# Reading a nanobody interface on a ciliate ACB domain

The target is an ACB (acyl-CoA-binding) domain-containing protein from Ciliophora, and the sequence may represent just one domain of it.

Target sequence: MTIEEKFNKALNFIKEPPKGHPPVELTNQQKLTFYALFQQAKQGQCKGSQPSRLKIIERAKYDAWKALGNLSKEDSMNKYITELTKIAPNWDLPQPKL

The site spans two helical stretches and their adjoining loops, where exposed hydrophobic side chains lie among polar and charged ones. The binder is a nanobody of 120 residues.

Starting design: EVQLLESGGGLVQPGGSLRLSCAASGFTISDEFLSWVRQAPGKGPEWVSAIYTFNGYPDYADSVKGRFTISRDNSKNTLYLQMNSLRAEDTAVYYCAKYGYDKGDEPAYRGQGTLVTVSS

A model of the two together, with the target as the first chain:
């Protein structure tokens, strides 16, 4: 399985966990981490200016992405997978068909 | 049900101090996007301070920086705003606000507010 294939499996697991897995309950901090790594993996470095302080959520998302700096696309995918594995160690295991 | 209850407002002289509390129920504050917003009579709302920004540091409006301190006590499920060196322009109703990660940048909830009056 290529890194890209494994990364896409991880994305799908978070979006729609297979039956038999508990729901993935993310903290707000974890949501920011996954958002930032996804953006870096897809688009590279964060560009543009920091949102207004009034945009509490948009600003938090921007800051999380900006903080990744020049982390490569491949390293971002690896970190995404690593963070998911910490939360759901069995996410990548085979599942019975229903 | 999510509820936020502000308290600690009152009348204070210029240069004085107050500590505002925001008691939360229906959720835990430890991993939330929380802010203090104020509204002076006849004015629009003004953002004052937020906590749980990226990297965990609090942030402040320039008009209150160095005078106000936002904090939380997770054991009491309560957000605080310590206000020092109060000025007449700090007179307002103060609200705490909770934002939802998936709800955009308008507050999902706010309390009914607590009045702070700074006057001689």

Nothing here is measured in a laboratory: every structure and every effect on binding is a computed prediction. Numbering runs sequentially along each chain and follows no antibody scheme. Each round mutates the incumbent, the best design so far, and is judged against it.

## F to V at position 33

F33, in the binder's CDR1, rests against the target's N28, L32, I56, I57 and A60. What is the net effect on binding when it becomes valine?

The prediction is a large net loss. The variant cannot be placed reliably on the target, probably because valine is too short to span the patch that the ring covers. F33 stays.

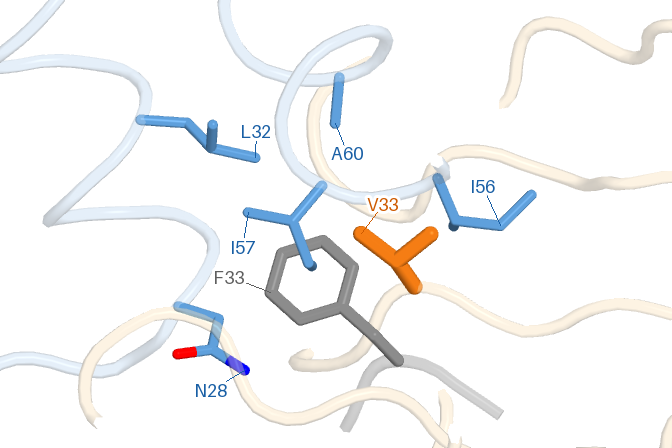
F to V at position 33, with the old side chain in gray, the new one in orange, and target N28, L32, I56, I57 and A60 in blue. Each close-up shows one of several predicted models, with close polar atoms joined by dashes; a bond that most other predictions lack is treated as absent in the text.

## D to Y at position 31

Binder D31, also in CDR1, touches target T27 and N28 and hydrogen bonds to the backbone of N28 and Q29. Should we prioritize a tyrosine here?

No, predicted binding falls. The binder's own backbone still bonds to target N28, but the position's other contacts go, and binder D105 stops packing against target I57. A bulky ring seems unable to replace a short hydrogen-bond acceptor.

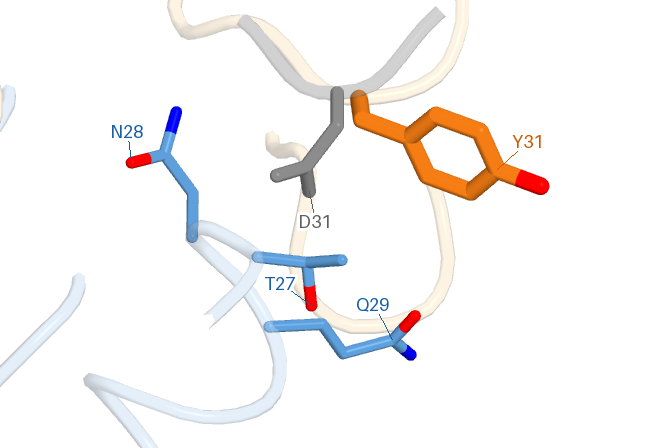
D to Y at position 31, beside target T27, N28 and Q29.

## Y to V at position 101

In the binder's CDR3, Y101 lies against target K31, L32 and K61. If we make it valine, do we lose affinity?

Yes, predicted affinity falls. Valine touches target N28, K31 and L32 and bonds to N28 through its backbone, but misses K61. Binder D31 also loses some contacts, and binder D59 loses its salt bridge to target R59. The shorter side chain may shift how the nanobody sits.

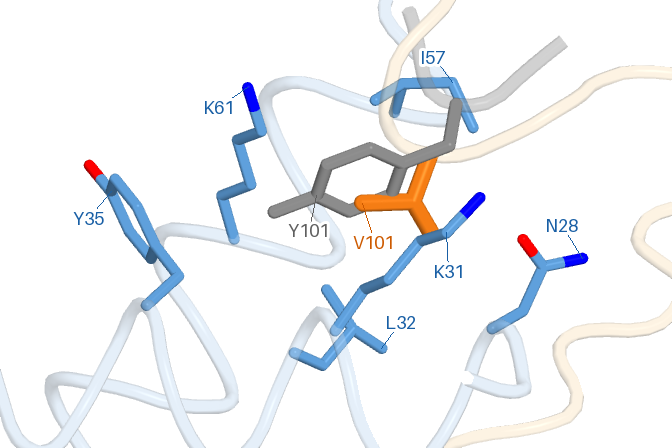
Y to V at position 101, among target residues including K31, L32 and K61.

## F to I at position 33

Isoleucine is a little larger than valine. Is it a favourable replacement for binder F33, on the patch around target L32, I56 and I57?

No, it is predicted to be strongly unfavourable, and no dependable bound arrangement emerges. Hydrophobicity alone appears insufficient, which suggests that the ring's breadth and flat shape matter.

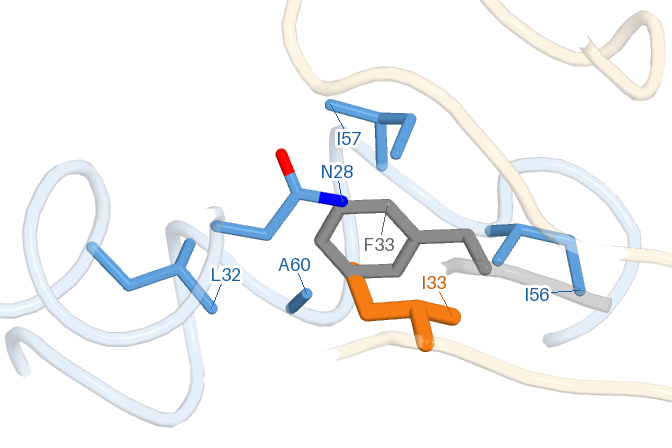
F to I at position 33, with target N28, L32, I56, I57 and A60.

## Y to D at position 99

Binder Y99, in CDR3, leans on target I56 and I57. What happens to binding if we go with aspartate?

Modelled binding gets weaker. Aspartate still touches both isoleucines, but binder D105 loses its hydrogen bonds to their backbone and its packing against I57. A charge probably suits this greasy surface poorly and unsettles the rest of the loop.

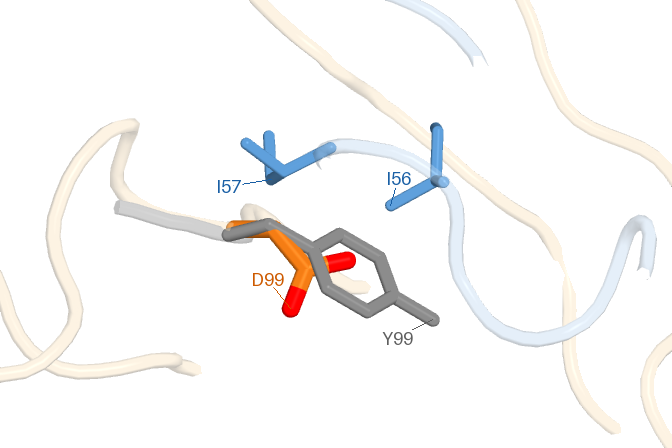
Y to D at position 99, next to target I56 and I57.

## D to F at position 31

Binder D31 still sits by target T27 and bonds to the backbone of N28 and Q29. What is the net effect of swapping it for phenylalanine?

A net loss in binding is predicted. Only the bond from this position's backbone to target N28 survives, and the salt bridge from binder D59 to target R59 disappears. As with tyrosine, losing the compact polar group is the likely cost.

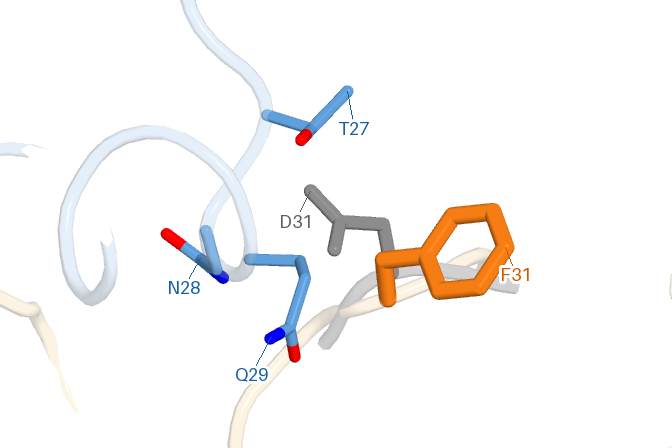
D to F at position 31, beside target T27, N28 and Q29.

## D to N at position 31, Y to R at position 52, D to Q at position 59

This round changes binder D31, which meets target T27 to Q29, along with two CDR2 residues. Binder Y52 has no consistent partner, while D59 forms salt bridges with target R53 and R59. Should we prioritize asparagine, arginine and glutamine in their places?

Yes, predicted binding rises, and this variant becomes the incumbent. Binder R52 touches target A60 and pairs with D63, despite the nearby positive charge of target R59. Binder Q59 hydrogen bonds to that arginine. Binder N31 keeps the old contacts except the bond to the backbone of target N28, and binder Y99 slips off target I57. The new salt bridge is a plausible benefit, but this round cannot separate the mutations.

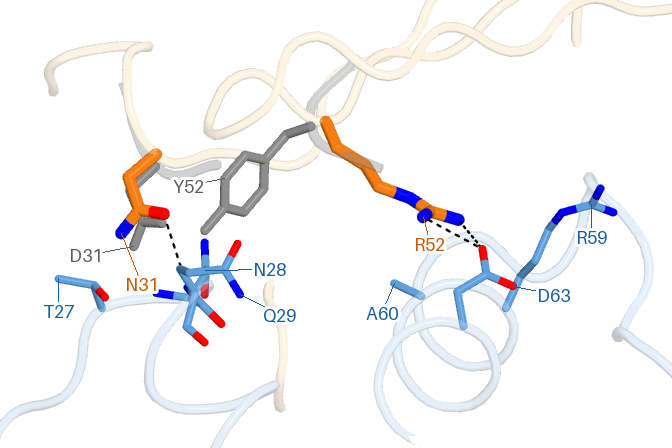
D to N at position 31 and Y to R at position 52, with target T27, N28, Q29, R59, A60 and D63.

## E to L at position 32, F to L at position 33, Y to Q at position 101

Binder E32, in CDR1, only grazes target N28, whereas binder F33 and Y101 press on target L32 and its surroundings. If we make these three mutations, do we lose affinity?

Yes, expected affinity falls sharply, with no convincing complex. Removing both rings is a likely cause, though each mutation's share is unknown.

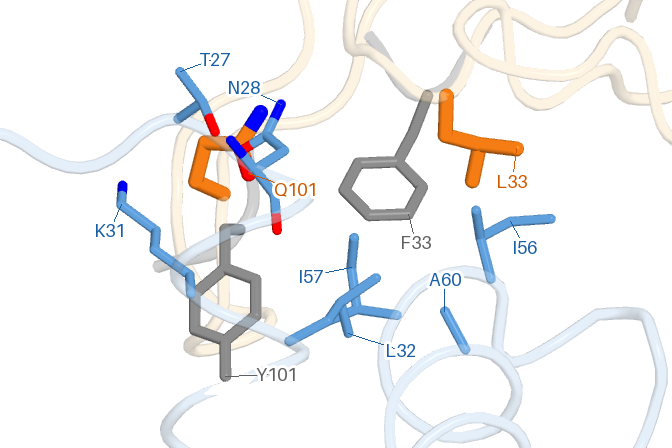
F to L at position 33 and Y to Q at position 101, laid onto the incumbent's pose near target N28, K31, L32, I56 and I57.

## Y to D at position 101

Binder Y101 touches target L32 and the positively charged K31 and K61. Could aspartate be a favourable change?

No, it is computed to be very unfavourable, and the nanobody finds no trustworthy placement. Lysines have long hydrocarbon stems, and packing against these and the leucine probably matters more here than offering an opposite charge.

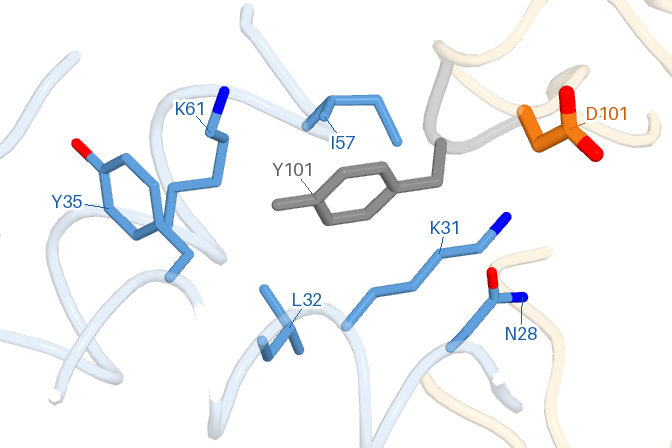
Y to D at position 101, overlaid on the incumbent's pose near target K31, L32, Y35 and K61.

## Y to A at position 99

In this incumbent, binder Y99 rests on target I56. What happens if we trim it to alanine?

Predicted binding gets much weaker, and the bound arrangement becomes uncertain. Together with the aspartate result, this suggests that the ring covers the target's hydrophobic surface and may also brace CDR3.

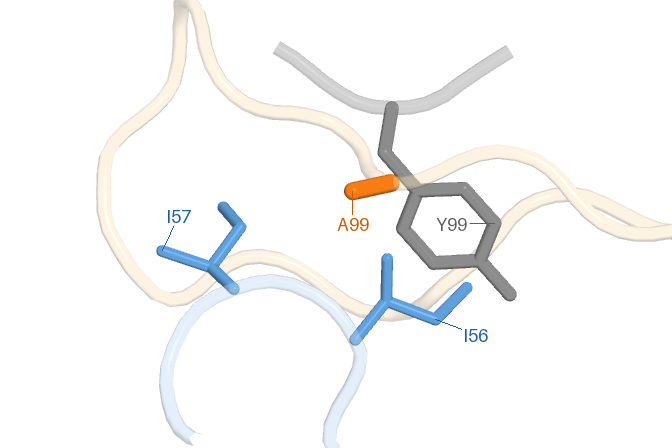
Y to A at position 99, next to target I56 and I57.

## N to L at position 31

Binder N31 touches target T27 and N28 and bonds to the backbone of Q29. What is the net effect of the similarly sized leucine?

The predicted loss is large, leaving no reliable complex to inspect. Leucine's side chain cannot hydrogen bond, so this position seems to need polarity as well as modest size.

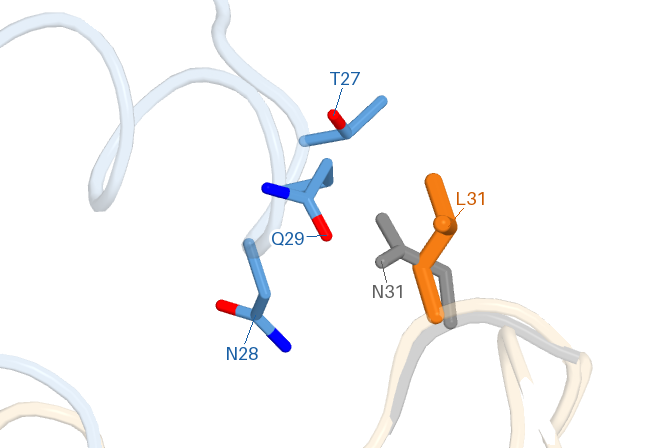
N to L at position 31, laid onto the incumbent's pose beside target T27, N28 and Q29.

## E to L at position 32, R to Y at position 52, Y to L at position 101

Binder E32 brushes target N28, binder R52 pairs with target D63, and binder Y101 covers target K31, L32 and K61. Does a variant replacing all three deserve priority?

No, computed binding drops steeply, and no clear docking emerges. Losing both a salt bridge and aromatic packing could explain it, but no single mutation can be blamed.

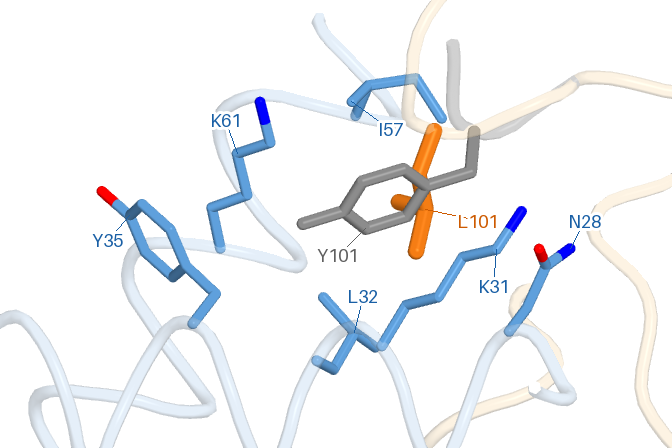
Y to L at position 101, among target residues including K31, L32 and K61.

## G to D at position 100

Binder G100, between the CDR3 tyrosines Y99 and Y101, scarcely reaches target I57. If we put aspartate there, do we lose affinity?

No, we are predicted to gain it, and D100 joins the incumbent. It too only skims target I57, so its own contacts do not explain the gain. Binder Y99 regains its packing on that isoleucine, perhaps because replacing a flexible glycine steadies the loop.

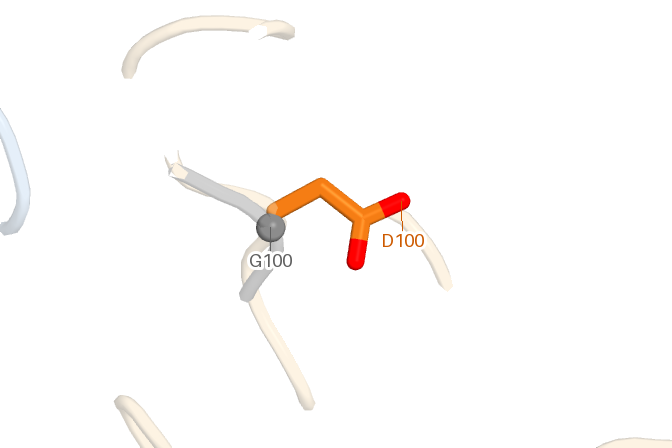
G to D at position 100, with no target residue close enough to be drawn.

## Q to D at position 59

Binder Q59 hydrogen bonds to target R59. Would you call a return to aspartate favourable?

The prediction is about neutral, so Q59 stays. Aspartate forms a salt bridge with target R59 and touches R53. An exposed charge pair may gain little over a hydrogen bond, since both charges must give up some water.

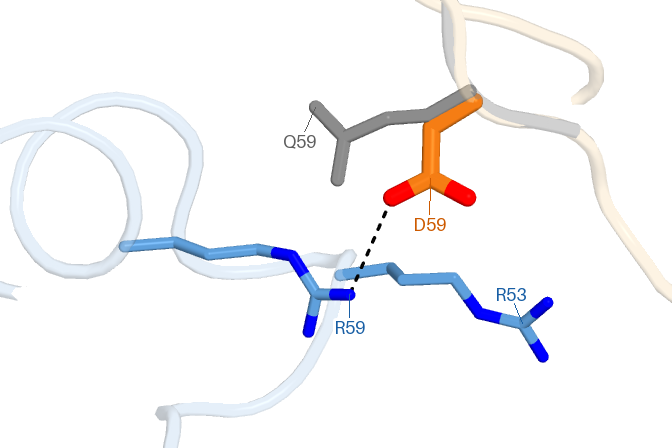
Q to D at position 59, with target R53 and R59.

## R to Y at position 52

Binder R52 rests on target A60 and pairs with D63. What happens if it alone returns to tyrosine?

Binding is expected to weaken. Tyrosine still touches target A60 and bonds to the backbone of I56 and A60, but the salt bridge is gone. This isolates a benefit of arginine, probably its pairing with target D63.

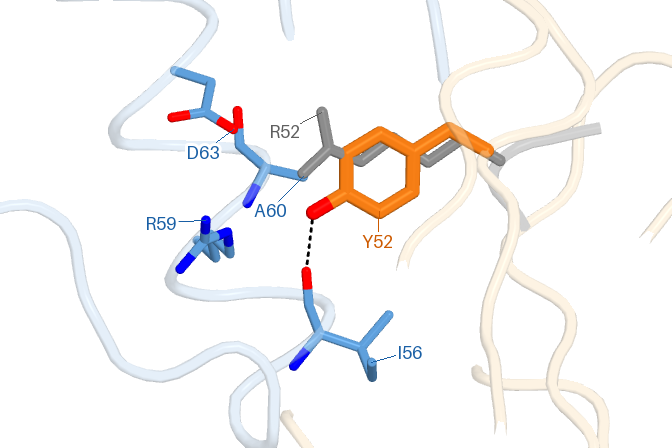
R to Y at position 52, with target I56, R59, A60 and D63.

## A to L at position 50, R to G at position 52, D to E at position 102

In the binder's CDR2, A50 just reaches target I56, and R52 pairs with target D63. In its CDR3, D102 pairs with target K31. What is the net effect of changing them together?

A large net loss is predicted. Binder L50 packs against target I56 and binder E102 keeps the salt bridge, but G52 offers only a backbone bond to target Q29. Binder N31 also lets go of target N28. The nanobody may have shifted, though the responsible mutation is unclear.

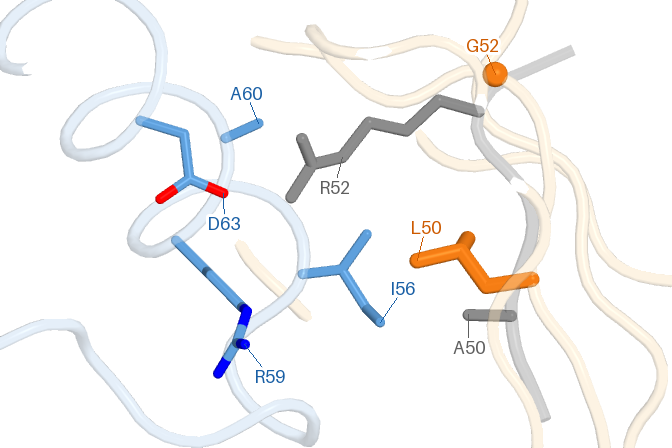
R to G at position 52 and A to L at position 50, with target I56, R59, A60 and D63.

## N to D at position 31

In the current incumbent, binder N31 touches target T27 and N28 and bonds to the backbone of N28, but not Q29. Should we prioritize restoring aspartate?

Yes, predicted binding rises, and D31 is carried forward. It bonds to the backbone of both target N28 and Q29, although binder F54 loses contact with N28. Backbone NH groups are exposed where a helix begins, which probably makes a negatively charged acceptor especially suitable.

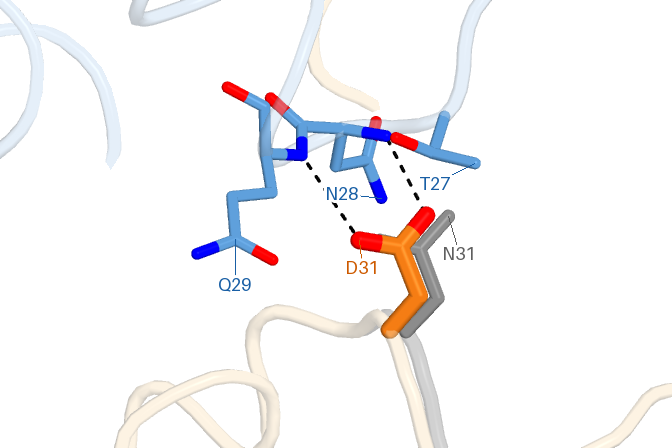
N to D at position 31, beside target T27, N28 and Q29.

## F to Q at position 33, F to L at position 54, Q to W at position 59

Binder F33 covers the patch around target I56, binder F54 in CDR2 touches target Q29 and L32, and binder Q59 bonds to target R59. Do these mutations cost affinity?

Yes, modelled affinity falls a long way, with no credible placement. That fits the earlier sensitivity of position 33, although the other mutations may contribute.

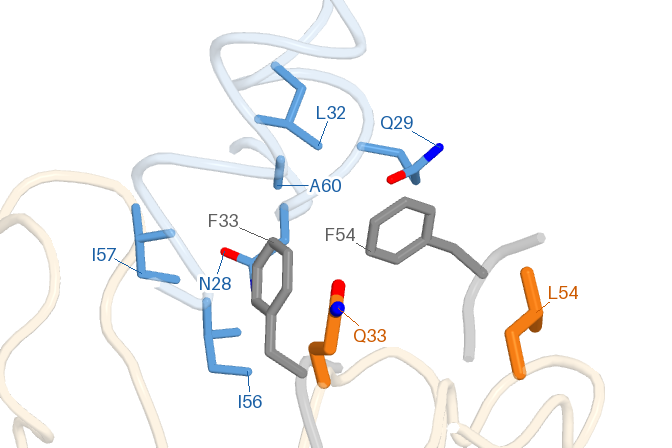
F to Q at position 33 and F to L at position 54, with target N28, Q29, L32, I56, I57 and A60.

## R to L at position 52, G to E at position 104, D to R at position 105

Binder R52 pairs with target D63, and G104, in CDR3, grazes target I57. Binder D105 touches target K55 and I57 and bonds to the backbone of I56, I57 and E58, despite E58's like charge. Is this set of replacements favourable?

No, it is predicted to be highly unfavourable. Binder E104 pairs with target K61 but lies near the acidic E58. Binder L52 makes only glancing contact, and R105 has no lasting partner. The new salt bridge apparently cannot repay the combined losses.

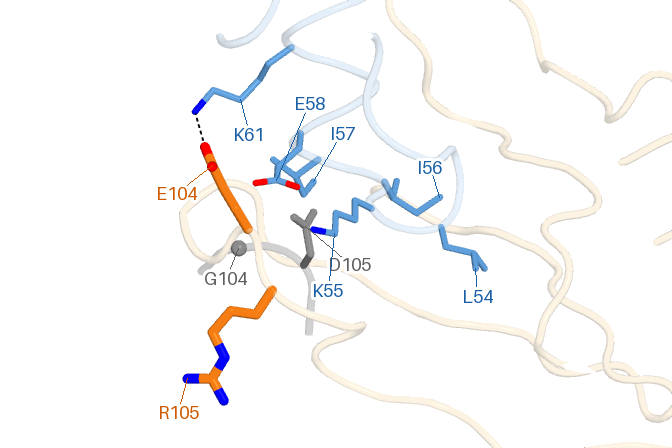
D to R at position 105 and G to E at position 104, with target L54 to E58 and K61.

## What this target wants from a binder

The best design in the series differs from the start by Y to R at position 52, D to Q at position 59 and G to D at position 100. Its predicted binding is far better, and its interface is modelled with confidence.

Final design: EVQLLESGGGLVQPGGSLRLSCAASGFTISDEFLSWVRQAPGKGPEWVSAIRTFNGYPQYADSVKGRFTISRDNSKNTLYLQMNSLRAEDTAVYYCAKYDYDKGDEPAYRGQGTLVTVSS

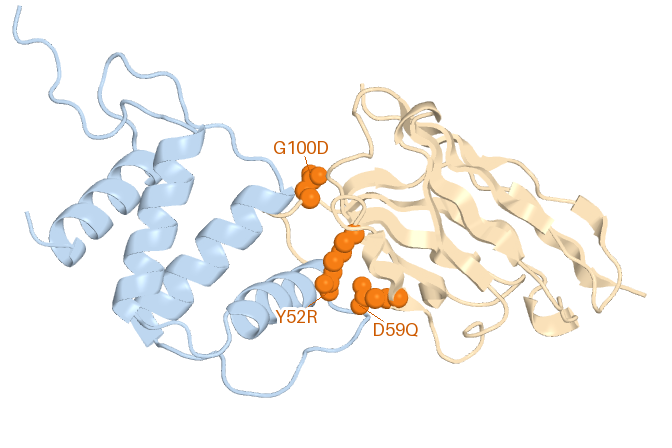
The final complex, with the target in pale blue, the binder in pale orange and the side chains that differ from the start as orange spheres.

The predictions favour an aromatic core: binder F33 across target L32, I56, I57 and A60, binder Y99 on those isoleucines, and binder Y101 against target K31, L32 and K61. Around it, they favour aspartate at binder position 31 for the start of the target helix, and arginine at 52 for target D63. Aspartate is preferred to glycine at 100, possibly for loop shape, while 59 accepts glutamine or aspartate.

Other contacts persist without being tested singly. Binder D105 holds the backbone of target I56 to E58, binder D102 pairs with target K31, and binder F54 covers target Q29 and L32. The binder's framework residues W47, Y60 and D62 gather around target R53.

The predictions argue against smaller side chains in place of the core rings, and against aromatic or greasy ones at position 31. They also discourage trading a well-packed ring for a charge simply because an opposite charge lies nearby.